The surface this minibinder covers on its target, a nitroreductase domain-containing protein from Finegoldia magna, consists of an exposed strand edge and a largely hydrophobic patch formed by neighbouring strands and helices. None of the binders here has been made or assayed, so all structures and effects on binding are computed predictions.

Target sequence: MNKQDNIIVAISDDSTMDNLLNAIRKHLNNDCYNGFYNCKNMILLLSPSDNRNRKFDCGCIMQNMMLKACELNVANVWINQFYDSYNSEPIREFLKSLDIDSKYEITCALALGYSDEQPKNKPNKFITKFI

Starting binder, 73 residues: MFVFRLPGTRVIFVPRKAGDDEEELLRNLFNIVFEGFLKDVLSDDGDDDDIEELVEEYEKTMEEILKEVRSRN

Predicted complex (target, then binder):
Amino acid sequence: MNKQDNIIVAISDDSTMDNLLNAIRKHLNNDCYNGFYNCKNMILLLSPSDNRNRKFDCGCIMQNMMLKACELNVANVWINQFYDSYNSEPIREFLKSLDIDSKYEITCALALGYSDEQPKNKPNKFITKFI
Amino acid sequence: MFVFRLPGTRVIFVPRKAGDDEEELLRNLFNIVFEGFLKDVLSDDGDDDDIEELVEEYEKTMEEILKEVRSRN
């Protein structure tokens, strides 16, 4: 019985994506942060902060989602900025706006729909599409 | 905002309001999220009948959200 108490947040709403970016910029104290690179869609994986396995568990979920995105020809990028704990007030305020308890932290994020990246010398198994 | 409850996990969808391609976007998002979650559930000790019920409930939720998105247009 090793089920996780996780939250998956799938966002395509423009104002919500802007709010997330602004919260991260405040957390990093970097108004120029653009790690989302204008993606239109984001999937956030959240886990309780006291779950010591959360990074392993979210990694497994992330890998499955990335494989499915590739199958559907959806461009996808794992956002690695959340490897450190993102628990500052701007992040908590963002999560609270989505009715998410403060015990949760963003553990992993997947940006979807980035179409300008062109993989070189890859088989034609990755087809990039706008979403 | 749409909330869907799975065993041990909540899924929150915050979809774009309106758009000609919003239905395909939402279907892709549903399938991507479900793959991430379902593989964990299938690797657990779930019963086949429980898994079928979960799939049916998730698909029904997806169709309800798509129906609501359509009615906004």

In the starting model, binder Ile12 and Val14 pair with the target strand through backbone hydrogen bonds. The binder's first helix lies alongside, setting Ile32 among target residues including Met65, Ala69 and Val74. Each candidate makes a single replacement in the running best, which is initially this design.

Ser43Leu, in the binder's first helix, is expected to enhance affinity greatly. Serine has no consistent partner, whereas leucine rests against target Asp57 and Ile61. The longer nonpolar side chain probably extends the buried surface along the target helix. Among other changes, binder Arg5 gains a hydrogen bond to the backbone of target Leu98, while binder Thr9 and Arg10 give up some contacts. This candidate becomes the running best.

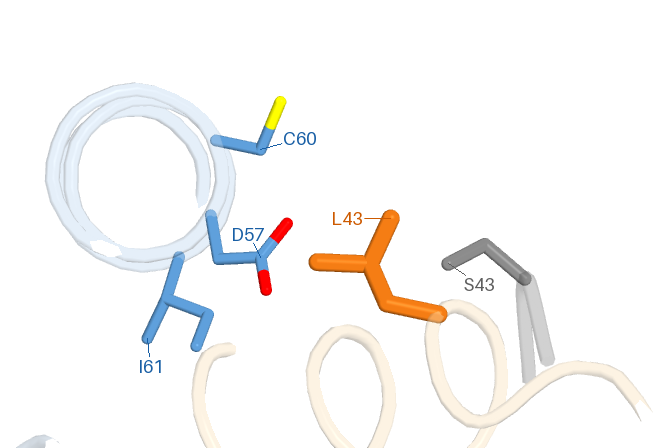
Ser43Leu, with the old side chain in gray (superposed on the new pose), the new one in orange, and target Asp57, Cys60 and Ile61 in blue. Here and below, any dashes link polar atoms that lie close in one sampled model; a bond that most other predictions lack is treated as absent in the text.

Val14Tyr, in the pairing strand, makes the design much less likely to bind, by the model. Valine sits against target Ile11 and Thr16. Tyrosine preserves the backbone pairing and the Ile11 contact, but trades Thr16 for Val9 and Leu98, and binder Arg5 loses its bond to Leu98. The large ring may be hard to accommodate without disturbing its surroundings, so valine stays.

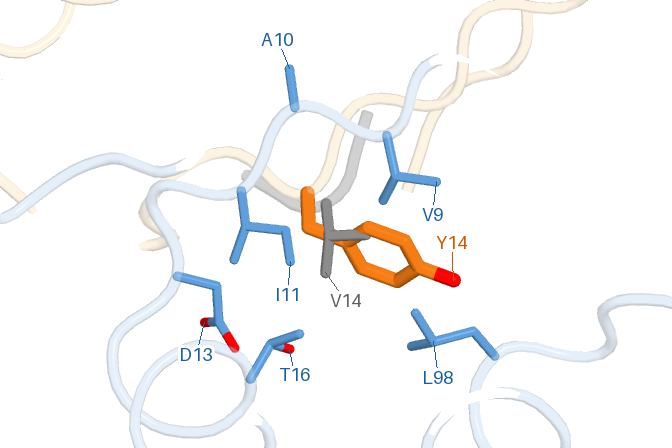
Val14Tyr among target Val9, Ala10, Ile11, Asp13, Thr16 and Leu98.

Asp44Ser, in the first helix, is expected to reduce affinity. The aspartate lies near target Asp5, so removing its charge might seem helpful. Serine finds no lasting partner, however, and the binder loses both the Arg5 hydrogen bond and the packing of its Lys39 against target Cys60 and Ile61. Those losses may outweigh any relief from repulsion.

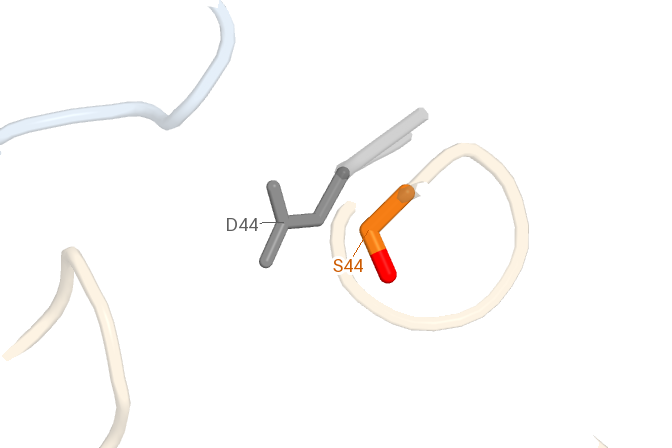
Asp44Ser, with the old binder superposed on the new pose and no target residue near enough to draw.

With Glu35Thr, midway along the same helix, the model makes binding far less likely. Glutamate lies against target Asn64 and Lys68 and forms a salt bridge with the lysine. Threonine touches both but cannot supply the charge, and binder Leu29 loses contact with target Ala10 and Ile43. Shorter reach and a weaker preference for helices could also contribute.

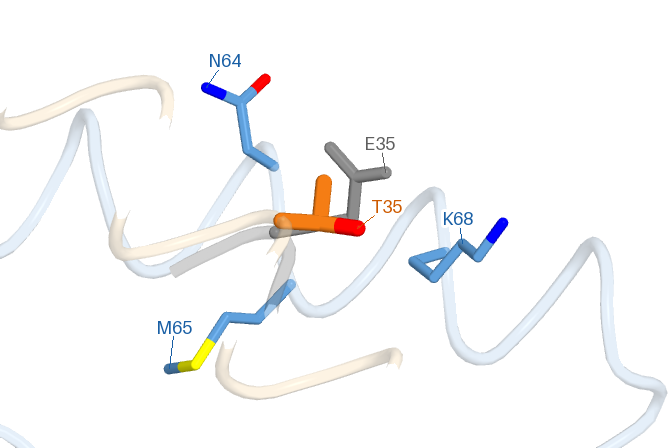
Glu35Thr beside target Asn64, Met65 and Lys68.

Asn31Asp, a helical turn earlier, is expected to leave affinity about the same. Both side chains only graze target Lys68 and Leu72. The new negative charge forms no salt bridge with the lysine, which suggests that the position is too peripheral to exploit it. The running best keeps Asn31.

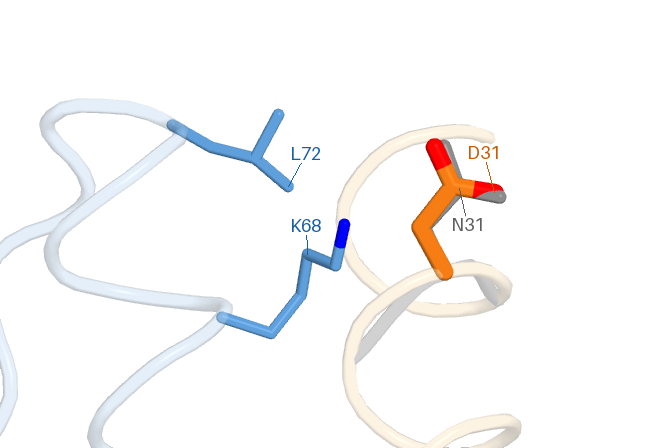
Asn31Asp near target Lys68 and Leu72.

In the loop leading into the pairing strand, Arg10Lys is expected to reduce affinity. The backbone hydrogen bond to target Ile8 survives, and lysine adds contact with target Ile7, but the bond from binder Arg5 to target Leu98 disappears. Positive charge alone apparently does not reproduce what arginine offers here.

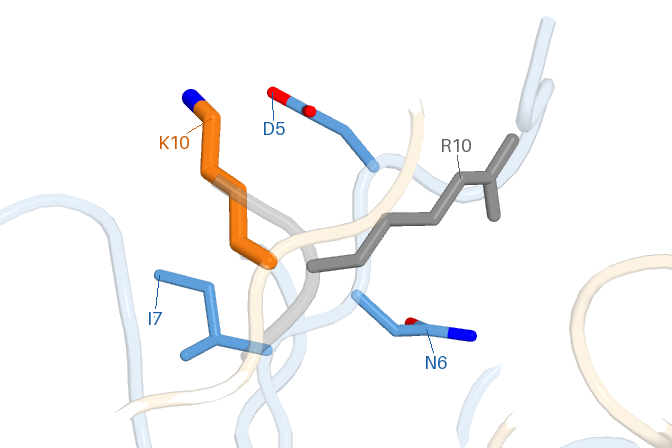
Arg10Lys alongside target Asp5, Asn6 and Ile7.

Asn28Arg, in the first helix, gives a design that is more likely to bind, by the model. In the running best, asparagine contacts target Leu72, while arginine reaches both Leu72 and Val74, although binder Ile32 lets go of Leu72. No salt bridge appears, so the benefit plausibly comes from laying arginine's long aliphatic stem over a hydrophobic surface while its charged tip stays solvated. Arg28 is carried forward with Leu43.

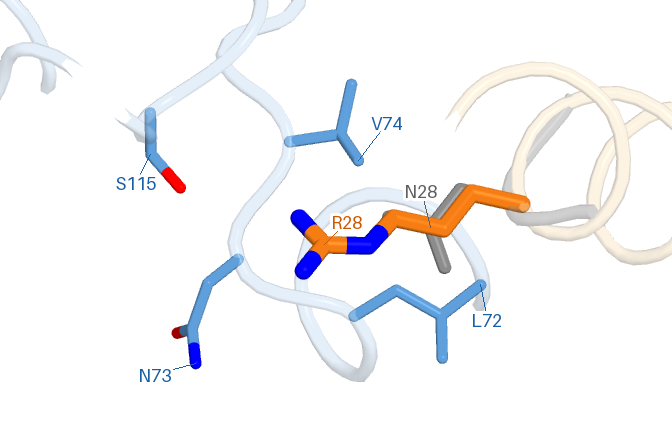
Asn28Arg with target Leu72, Asn73, Val74 and Ser115.

Back on the strand, Val14Ile leaves predicted affinity essentially unchanged. Isoleucine retains the backbone pairing and the packing against target Ile11 and Thr16, and also reaches Leu98. Both side chains are beta-branched and suit a strand, which may explain why this modest enlargement is tolerated where tyrosine is not. With no clear gain, Val14 remains.

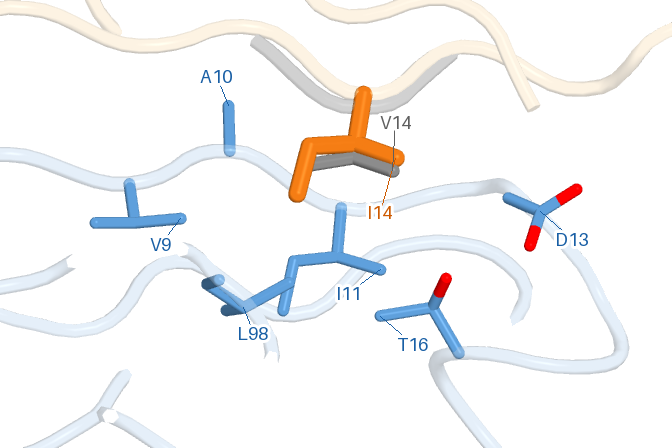
Val14Ile among target Val9, Ala10, Ile11, Asp13, Thr16 and Leu98.

Gly36Ile, in the first helix, is expected to reduce affinity sharply. Glycine only brushes target Ile8, Ile61 and Met65. Isoleucine presses against them, but the binder shifts on the target, and its Lys39 comes away from target Cys60 and Ile61. What looks like a fillable hydrophobic gap may be the clearance the helix needs to sit close.

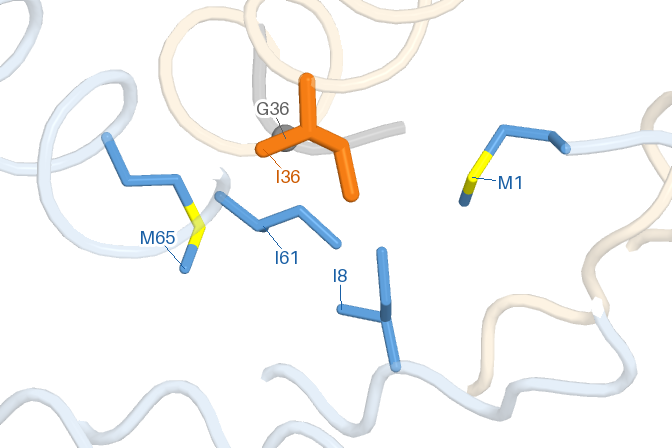
Gly36Ile facing target Met1, Ile8, Ile61 and Met65.

One turn farther on, Asp40Ser is much less likely to bind than the running best, by the model. Aspartate hydrogen-bonds to target Asn6 and leans on Ile61. Serine keeps only the Ile61 contact, and the binder's Arg5 bond also goes. The short hydroxyl side chain is probably a poor substitute for a carboxylate that can reach the asparagine.

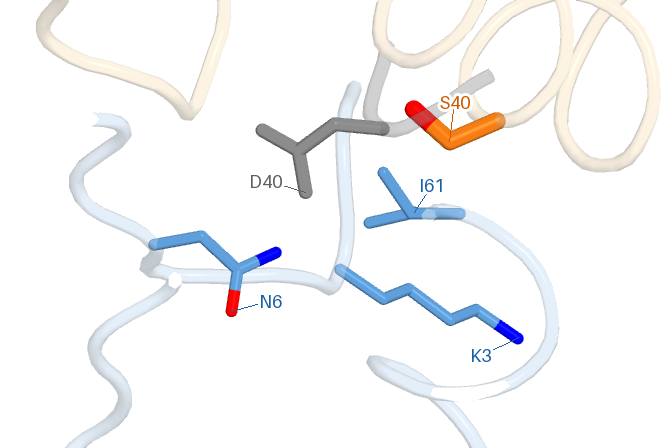
Asp40Ser near target Lys3, Asn6 and Ile61.

Glu35Ala is expected to reduce affinity substantially. In the current running best, this glutamate lies against target Asn64 and Lys68, though without the salt bridge seen earlier. Alanine touches only Lys68. Since alanine favors helices and fares badly just as threonine does, helix preference cannot explain both results. Glutamate's length and negative charge are the likelier common factors.

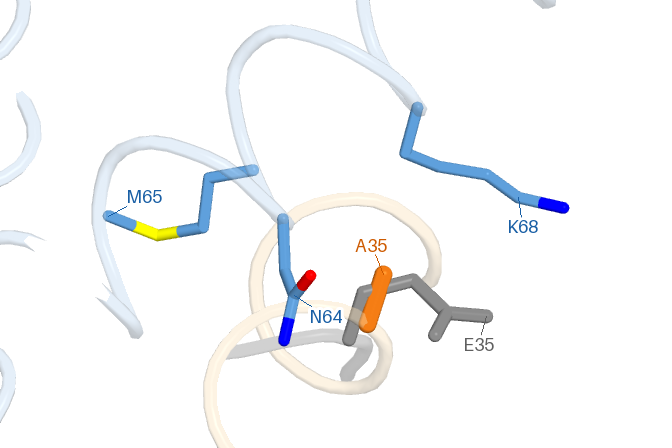
Glu35Ala beside target Asn64, Met65 and Lys68.

The loop replacement Arg10Gln makes binding far less likely in the model. Like lysine, glutamine keeps the backbone bond to target Ile8 and picks up Ile7, while binder Arg5 loses its hold on target Leu98. The larger penalty may reflect the missing positive charge, although arginine shows no charged partner on the target.

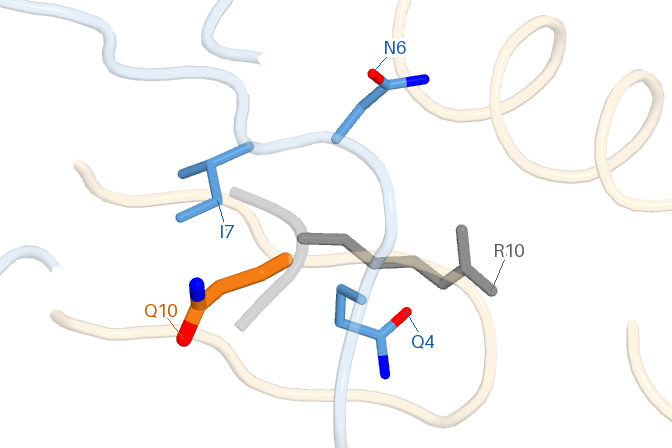
Arg10Gln alongside target Gln4, Asn6 and Ile7.

Arg28Val is expected to reduce affinity by a wide margin. Arginine's contacts with target Leu72 and Val74 give way to a contact with Ile131. Nearby, binder Leu25 parts from target Tyr114, and binder Leu29 from target Ala10. Valine is hydrophobic, but seems too short to cover the same patch, and its branching is less suited to a helix.

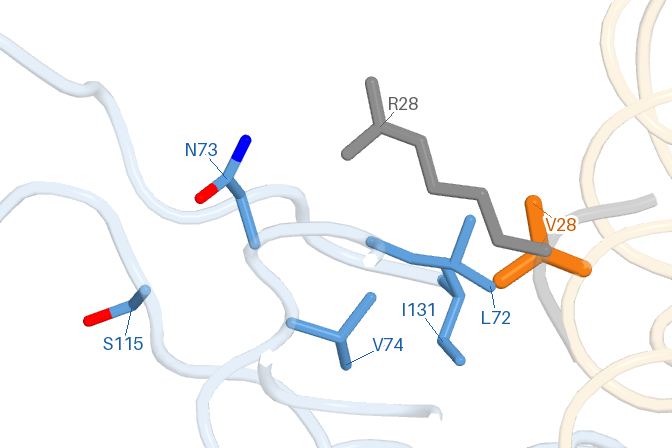
Arg28Val with target Leu72, Asn73, Val74, Ser115 and Ile131.

By the model, the Gly36Phe candidate is far less likely to bind. Where glycine makes only glancing contact, the ring meets target Ile61 and Asn64. Meanwhile binder Glu35 loses Asn64, and binder Ile32 loses target Leu112. Together with the isoleucine result, this suggests that bulk at position 36 comes at the expense of neighbouring contacts.

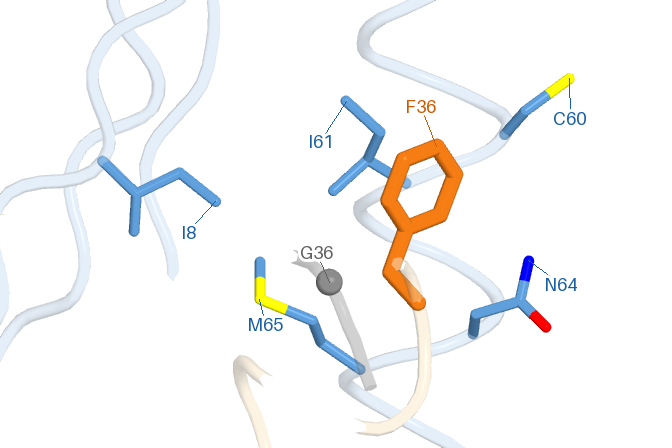
Gly36Phe facing target Ile8, Cys60, Ile61, Asn64 and Met65.

Early in the first helix, Leu26Val is expected to reduce affinity greatly. Neither residue has a persistent contact with the target, so direct contacts do not explain the result. Binder Arg28 does lose target Val74, and binder Arg16 loses a hydrogen bond to target Ser12. An indirect effect through helix stability or the binder's internal packing is possible.

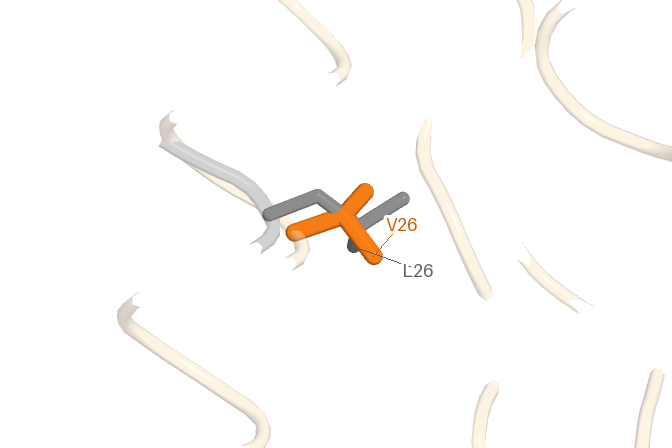
Leu26Val, with no target residue close enough to be shown.

Arg10Leu leaves the design much less likely to bind, according to the model. Leucine makes the same backbone bond to target Ile8, and binder Arg28 even gains a hydrogen bond to the backbone of target Leu72. The contacts offer no explanation. The binder's Arg5 bond survives this time, so its loss cannot account for every setback at position 10.

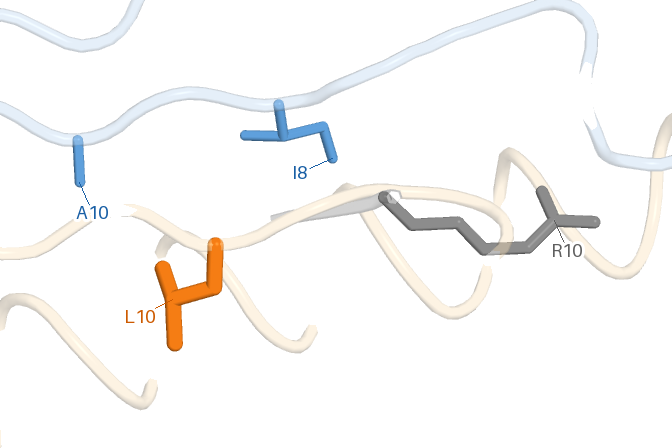
Arg10Leu near target Ile8 and Ala10, with the old binder superposed on the new pose.

The charge reversal Arg28Asp is expected to reduce affinity markedly. Aspartate still touches target Leu72 and adds Tyr114 and Lys122, but it misses Val74. Asparagine, valine and aspartate all lack that contact in these comparisons, and all trail arginine, which supports the idea that reach matters. A role for the positive charge remains possible too.

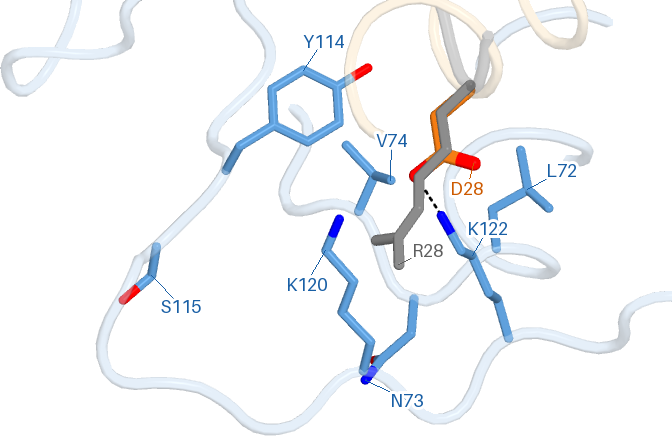
Arg28Asp with nearby target residues including Leu72, Val74, Tyr114 and Lys122.

With Phe13Val, in the pairing strand, modelled binding becomes far less likely. Phenylalanine covers target Ala10, which valine scarcely reaches. Binder Arg16 also loses packing against target Ser12, as does binder Lys39 against target Cys60. Valine generally suits strands, but the small alanine opposite probably leaves a space that needs a larger side chain.

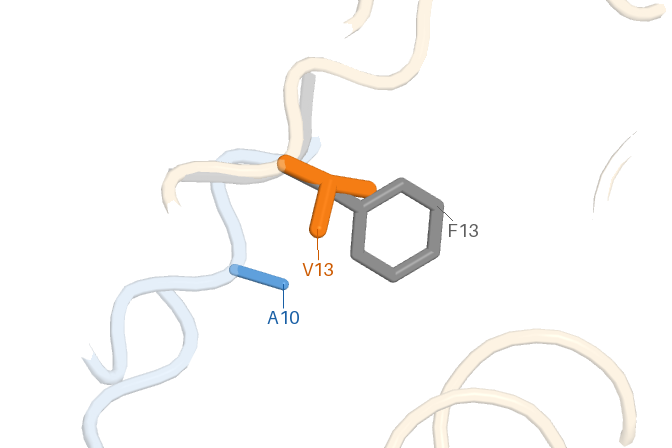
Phe13Val opposite target Ala10.

Arg16Lys, in the loop after the strand, is about as likely to bind as the running best, by the model. Arginine hydrogen-bonds to target Ser12 and forms a salt bridge with Asp14. Lysine retains only packing against Ser12 and sits near the like charge of target Lys40. The contacts would suggest a penalty, but water may compete so well for these polar groups that they add little. Arg16 is retained.

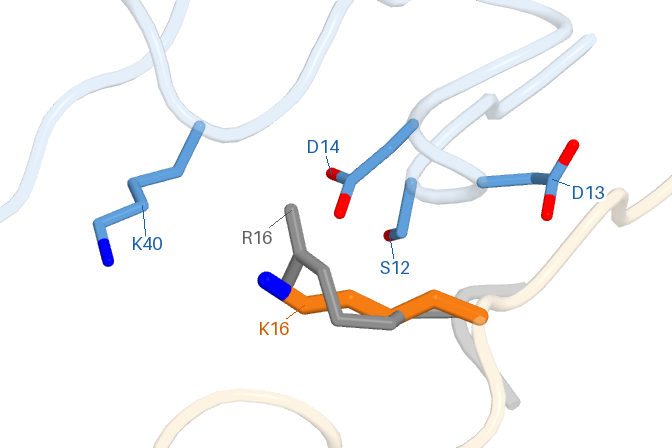
Arg16Lys near target Ser12, Asp13, Asp14 and Lys40.

The best design overall combines Ser43Leu and Asn28Arg. Its interface is confidently predicted, and by the model it is far more likely to bind than the starting design.

Final binder: MFVFRLPGTRVIFVPRKAGDDEEELLRRLFNIVFEGFLKDVLLDDGDDDDIEELVEEYEKTMEEILKEVRSRN

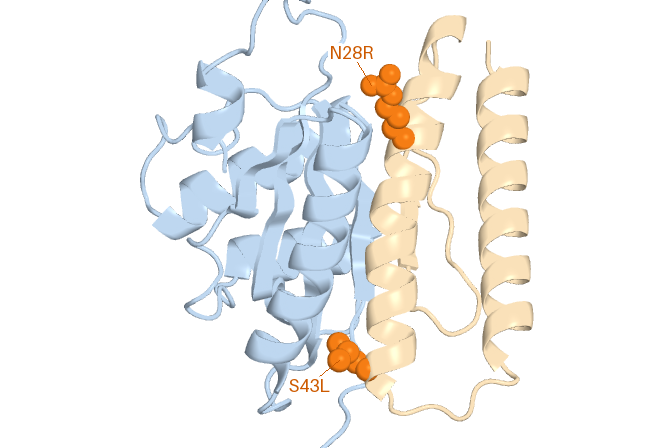
The whole final complex, with the target in pale blue, the binder in pale orange, and binder Arg28 and Leu43 as orange spheres.

For this target, the predictions favor a binder that pairs a strand with the exposed edge and lays a helix closely over the adjoining hydrophobic surface. On the binder strand, that means Ile12 against target Ile7, Val9 and Ile100, a large side chain such as Phe13 over target Ala10, and a compact valine or isoleucine at position 14. On the helix, binder Leu29 and Ile32 supply central packing, though they, like Ile12, are never varied. The predicted gains come from a long arginine at position 28 across target Leu72 and Val74, and a leucine at 43 against target Asp57 and Ile61. Between them, the model prefers binder Glu35 beside target Asn64 and Lys68, glycine at 36, and binder Asp40 within hydrogen-bonding reach of target Asn6.

The predictions argue against bulk at binder position 36, tyrosine at 14, and shorter side chains at 13, 28, 35 or 40. They also favor keeping binder Arg10, Leu26 and Asp44, whose value is not evident from their direct contacts, while positions 16 and 31 tolerate the conservative replacements tried. Above all, they favor adding contact where it leaves the seating of the strand and helix intact.